Designing a minibinder against toxin ParE

A tyrosine on the first strand of ParE, a toxin from Escherichia coli, borders a patch of leucines and isoleucines, with arginine-rich helices running alongside. Our starting binder, a helical protein of 91 residues, is modelled across this surface. Every structure and binding effect here is computed, and none is measured.

Target sequence: MTAYILTAEAEADLRGIIRYTRREWGAAQVRRYIAKLEQGIARLAAGEGPFKDMSELFPALRMARCEHHYVFCLPRAGEPALVVAILHERMDLMTRLADRLKG

Starting binder: MLEALASGRGGARSFAAAVRDAVVELIREEDEPDPDDVAIVLQYSTGPDPRRFEVLERISEAQYRRIARRFRPRYSRETLRASERFIRANQ

Each mutant is built on the best design so far, and its edits carry forward only if it improves on that design. Target residues are marked as ParE's, and all others belong to the binder.

Changing methionine 1 to serine, glutamate 54 to arginine and asparagine 90 to tyrosine is predicted to be tolerated, with no gain. The terminal Met1 lies against ParE Leu101, Lys102 and Gly103, while serine reaches only the glycine, suggesting that this packing matters little. Positions 54 and 90 make no lasting contact.

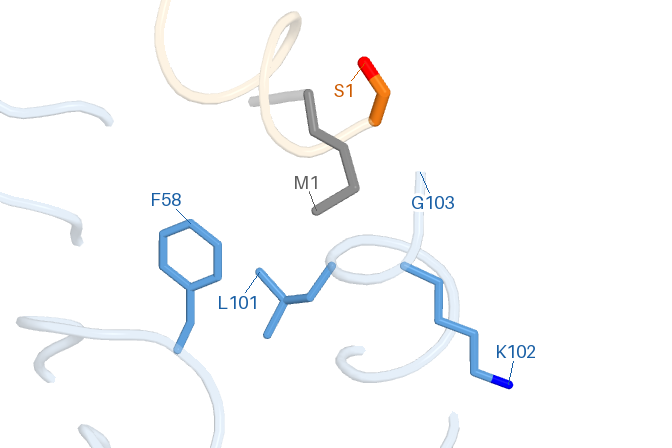
Methionine 1 to serine near ParE Leu101, Lys102 and Gly103, with the old side chain gray, the new one orange and target residues blue. These views use one predicted model apiece and draw its polar contacts as dashes; the discussion ignores those that don't recur across predictions.

Arginine 13 to tryptophan, valine 23 to tryptophan, leucine 26 to aspartate and aspartate 37 to tyrosine are together predicted to be severely damaging. The binder can no longer be placed reliably. Val23, on helix 2, only grazes ParE Ile18, and tryptophan may not fit there, but any of the edits could contribute.

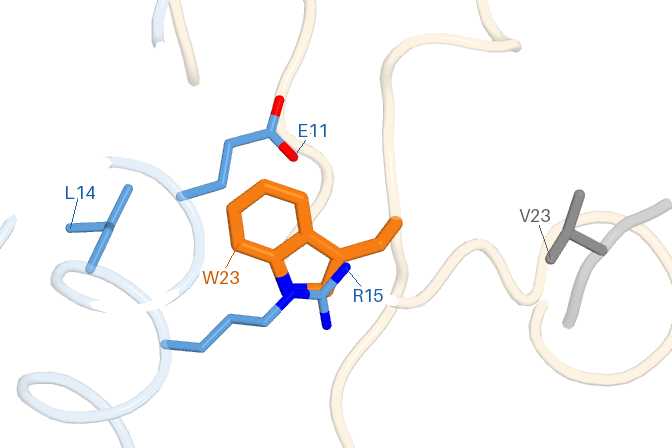
Valine 23 to tryptophan near ParE Glu11, Leu14 and Arg15, with the old binder laid onto the new pose.

For alanine 12 to isoleucine, leucine 26 to aspartate, glutamine 43 to glutamate and arginine 51 to isoleucine, the predicted effect is negative. Asp26 replaces leucine's packing against ParE Arg19 with a salt bridge, and Glu43 turns a hydrogen bond to ParE Arg31 into another. Ile12 meets ParE Ile5, while position 51 stays clear. Exposed ion pairs may not repay the cost of shedding water.

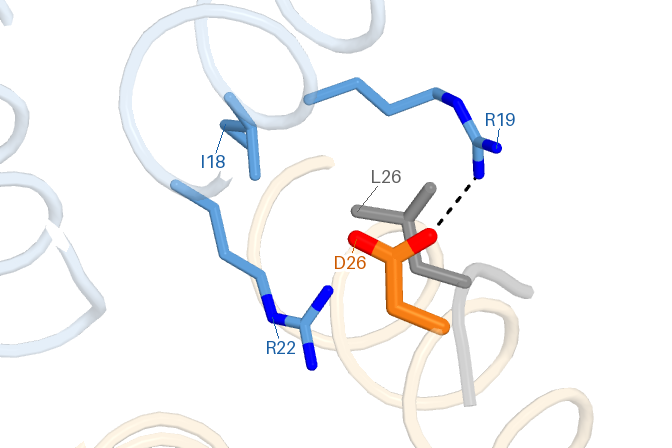
Leucine 26 to aspartate beside ParE Ile18, Arg19 and Arg22.

A mutant with leucine 2 to isoleucine, leucine 5 to arginine, aspartate 36 to glutamate and aspartate 49 to serine is predicted to be harmless. In helix 1, residue 2 moves from ParE Phe58 and Leu74 to ParE Val84, Arg100 and Leu101, and Arg5 pairs with ParE Glu9. Glu36 adds a hydrogen bond to the backbone of ParE Ala28. The rearrangement yields no net gain.

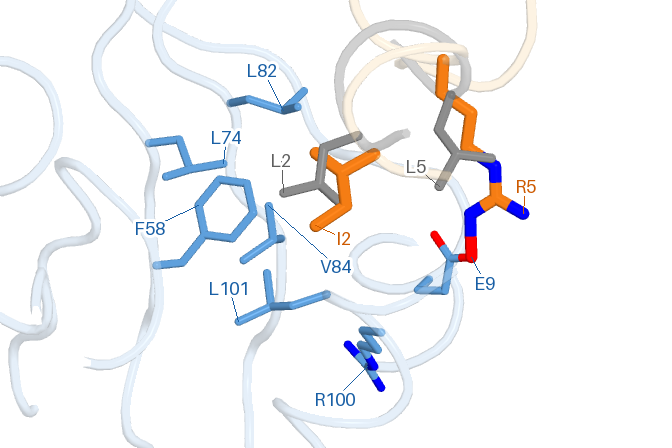
Leucine 2 to isoleucine and leucine 5 to arginine near ParE Glu9, Phe58, Val84 and Leu101.

The predicted effect of leucine 2 to alanine, alanine 12 to glutamine and aspartate 37 to tyrosine is neutral. On helix 3, Tyr37 gives up the salt bridge to ParE Arg22 but lies against that arginine and ParE Ala27 and Val30. Gln12 reaches ParE Ile5, while Ala2 loses most of leucine's packing, so gains and losses may cancel.

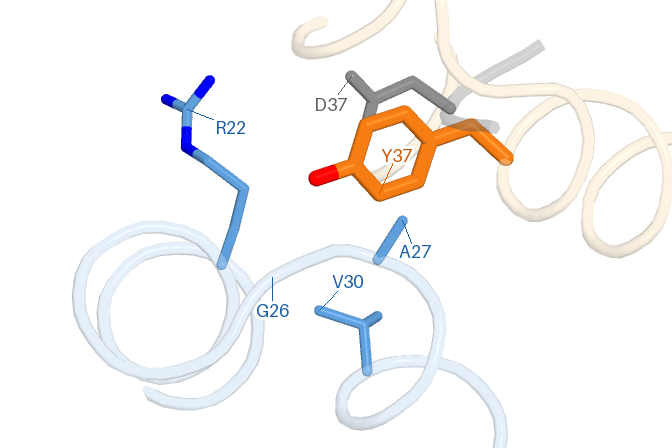
Aspartate 37 to tyrosine beside ParE Arg22, Ala27 and Val30.

Leucine 2 to tyrosine with leucine 26 to aspartate is predicted to be harmful. Tyr2 leaves ParE Phe58 and Leu74 without finding a new partner, and Asp26 again pairs with ParE Arg19. Both edits remove a hydrophobic contact, a plausible cost that cannot be divided between them.

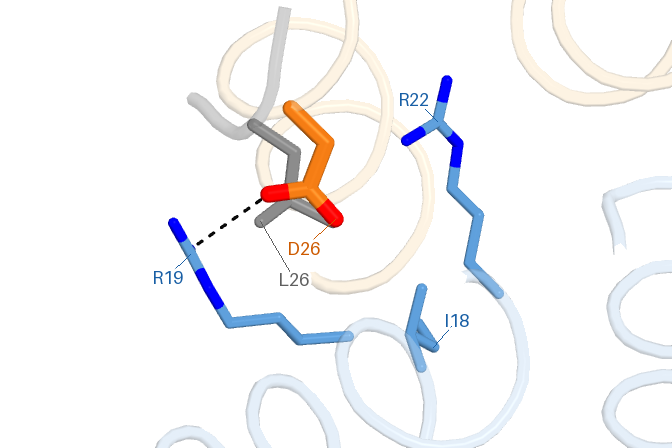
Leucine 26 to aspartate with ParE Ile18, Arg19 and Arg22.

Phenylalanine 15 to leucine with aspartate 36 to glutamate is predicted to be advantageous, and this becomes the best design so far. Phe15, on helix 2, fills a pocket of ParE Tyr4, Leu14, Ile34, Leu37, Glu38 and Ile41. Leucine keeps only the tyrosine and glutamate, and Glu36 loosens from ParE Ala27, so the edited contacts do not explain the gain. Elsewhere, Arg9 pairs with ParE Glu9 and Leu26 reaches ParE Arg22, which may help.

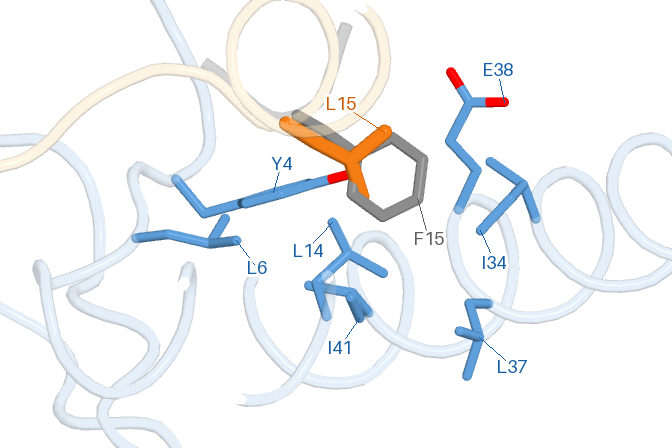
Phenylalanine 15 to leucine among ParE Tyr4, Leu14, Ile34 and Glu38.

Alanine 12 to arginine, glutamate 36 to phenylalanine and phenylalanine 71 to tryptophan are predicted to be tolerated. In the loop before helix 2, residue 12 trades packing on ParE Ile5 for contact with ParE Ala8 and a backbone hydrogen bond to ParE Leu6. Neither new ring finds a new partner: residue 36 still skims ParE Ala27, and residue 71 still rests on ParE Arg31.

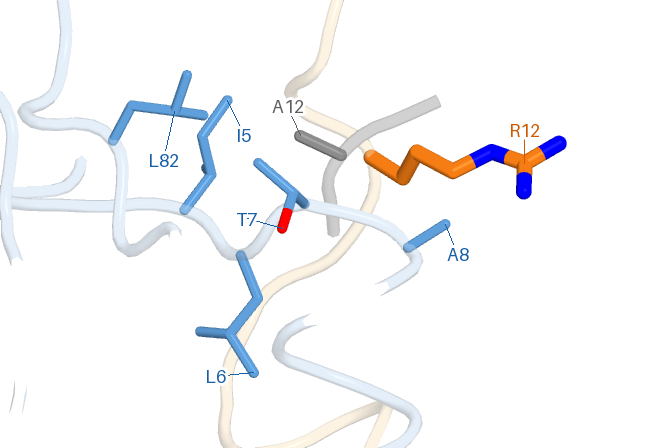
Alanine 12 to arginine along ParE Ile5, Leu6 and Ala8.

With leucine 2 to isoleucine, leucine 5 to arginine and leucine 15 to tyrosine, the predicted effect is slightly positive, and all three carry forward. Tyr15 refills the pocket and hydrogen-bonds to the backbone of ParE Ile34, which would give a buried hydroxyl the partner it needs. Ile2 picks up ParE Leu101 as residue 5 releases it, so the credit may be shared.

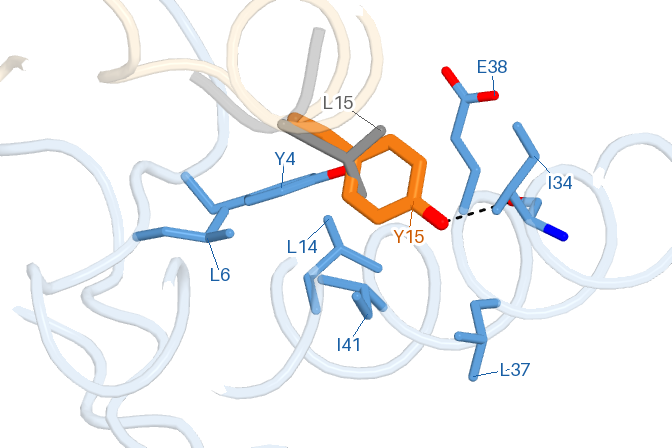
Leucine 15 to tyrosine among ParE Tyr4, Leu14, Ile34, Leu37 and Ile41.

Isoleucine 2 to leucine plus serine 7 to alanine is predicted to be slightly harmful. Residue 2 keeps ParE Phe58 but exchanges ParE Leu101 for ParE Val84, and residue 7 stays off the target. Isoleucine may fit a little better, or losing the serine may alter the end of helix 1.

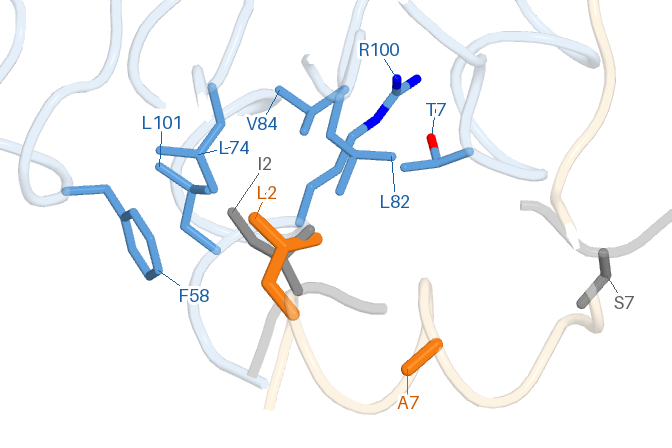
Isoleucine 2 to leucine and serine 7 to alanine near ParE Phe58, Val84 and Leu101.

Aspartate 37 to leucine, glutamate 61 to alanine and leucine 80 to arginine have a neutral predicted effect. Leu37 loses the salt bridge to ParE Arg22 but stays against it and adds ParE Ala27, apparently an even trade. The other positions lie outside the interface.

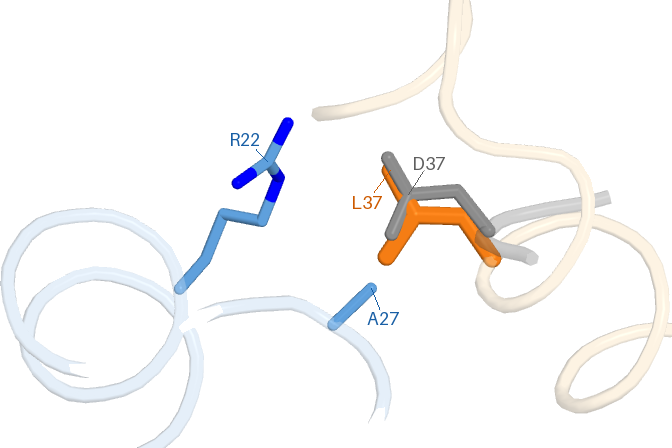
Aspartate 37 to leucine beside ParE Arg22 and Ala27.

Aspartate 37 to leucine, now with arginine 52 to leucine, glutamate 57 to arginine and threonine 79 to isoleucine, is predicted to be helpful, giving a new best design so far. Leu37 makes the same trade, while Glu30 pairs with ParE Arg22 and Glu36 with ParE Arg31. The companion edits, in helices 4 and 6, have no stable target contact. Since the previous Leu37 mutant gains nothing, they may act indirectly through the binder's fold.

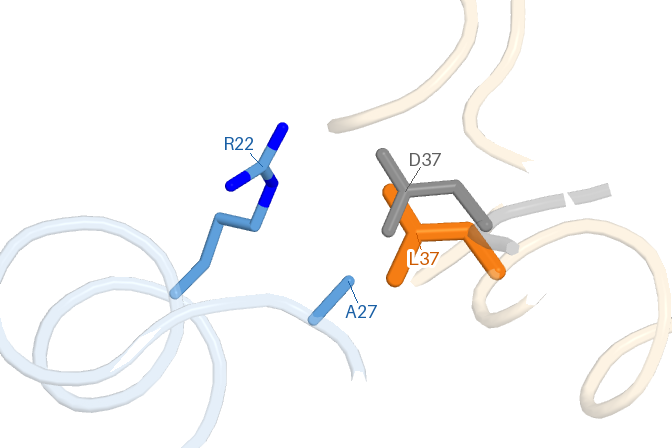
Aspartate 37 to leucine with ParE Arg22 and Ala27.

Changing arginine 5 to leucine and tyrosine 15 to phenylalanine is predicted to be harmless. Phe15 occupies much the same pocket without the hydrogen bond, and Leu5 only brushes the target. The hydroxyl therefore seems dispensable, though Tyr15 stays.

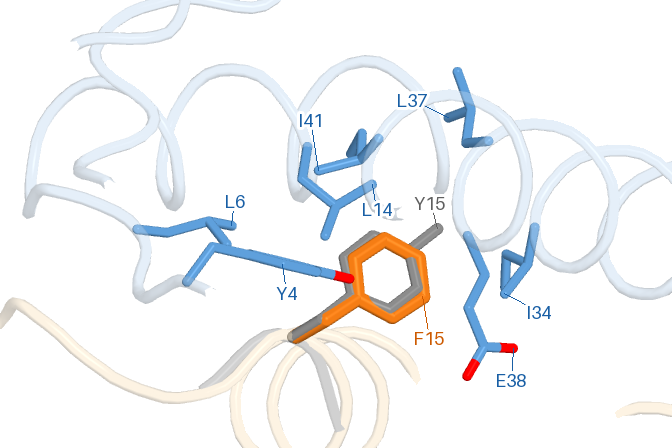
Tyrosine 15 to phenylalanine among ParE Tyr4, Leu14, Ile34 and Ile41.

The predicted effect of alanine 12 to threonine, aspartate 34 to isoleucine and glutamate 36 to phenylalanine is slightly negative. Thr12 adds contact with ParE Leu6, but around the start of helix 3, Ile34 loses the salt bridge to ParE Arg22 and Phe36 the one to ParE Arg31. Phe36 still packs there, so the missing charges are a likely cost.

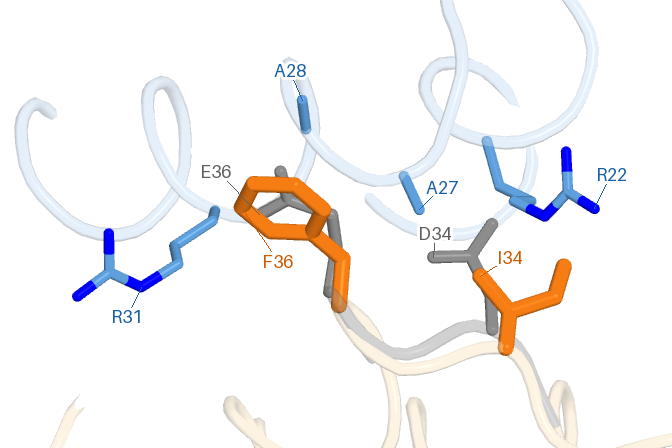
Glutamate 36 to phenylalanine and aspartate 34 to isoleucine near ParE Arg22, Ala27 and Arg31.

Alanine 12 to isoleucine, arginine 13 to tryptophan, tyrosine 15 to tryptophan and leucine 26 to tyrosine are predicted to be damaging. Trp13 keeps the backbone bond to ParE Leu6 but loses the salt bridge to ParE Glu11. Trp15 sits in the pocket without tyrosine's hydrogen bond, and Tyr26 lets go of ParE Arg19. No single loss can be blamed.

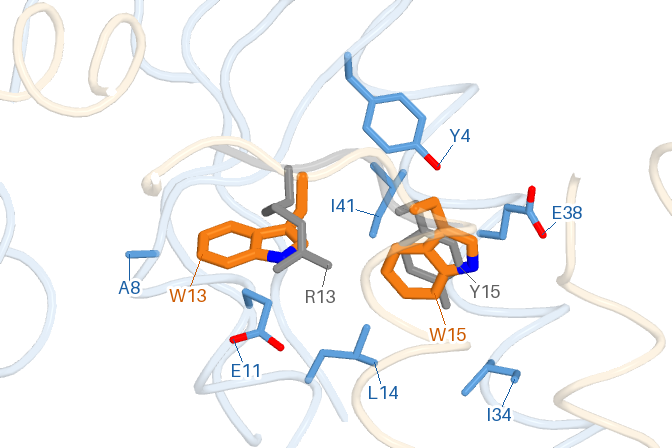
Tyrosine 15 to tryptophan and arginine 13 to tryptophan near ParE Tyr4, Ala8, Glu11 and Ile34.

Isoleucine 40 to threonine, aspartate 49 to serine, arginine 74 to aspartate and tyrosine 75 to isoleucine are predicted to be advantageous, and all are kept. On helix 5, Asp74 forms a salt bridge with ParE Arg31, which the old arginine would tend to repel. This may outweigh the packing on ParE Val30, Arg31 and Ile34 that Thr40, in helix 3, largely surrenders, although no mutant separates the edits. Residues 49 and 75 remain off the target.

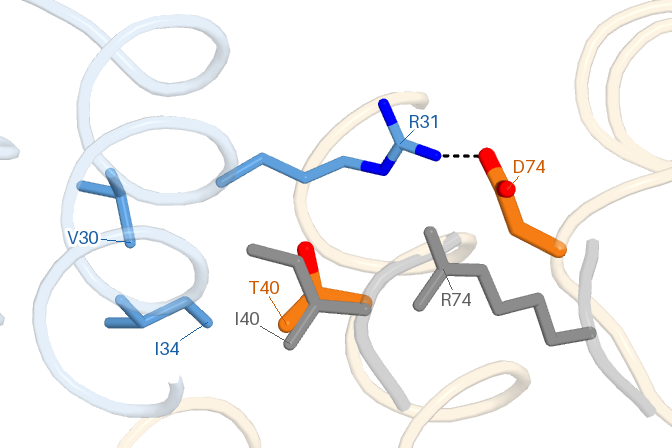
Isoleucine 40 to threonine and arginine 74 to aspartate near ParE Val30, Arg31 and Ile34.

That mutant is the best overall, predicted to be far better than the start and modelled with a confident interface.

Final binder: MIEARASGRGGARSYAAAVRDAVVELIREEDEPDPELVATVLQYSTGPSPRLFEVLRRISEAQYRRIARRFRPDISREILRASERFIRANQ

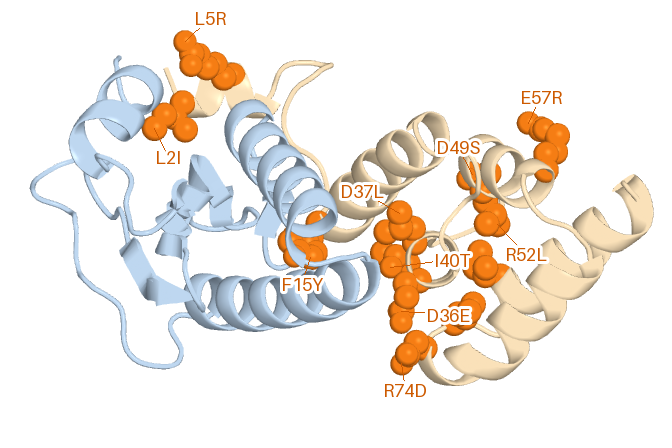
The final complex, with ParE pale blue, the binder pale orange and side chains that differ from the start as orange spheres.

The predictions favor a binder with a hydrophobic side chain at position 15, in the pocket beside ParE Tyr4, where tyrosine, phenylalanine and leucine all serve. Ile2 covers the patch around ParE Phe58 and Leu101, Arg13 holds the backbone of ParE Leu6 and pairs with ParE Glu11, and leucines at 26 and 37 lie against ParE Arg22. Around this packing they favor acids: Glu29 for ParE Arg19, Glu30 and Asp34 for ParE Arg22, and Glu36 and Asp74 for ParE Arg31.

They disfavor mutants that replace Leu26, even when aspartate gains a salt bridge there, and more mildly the one that makes both 34 and 36 hydrophobic. Tyrosine at 2 and tryptophan at 13, 15 or 23 also appear only in poorer designs, though always alongside other edits.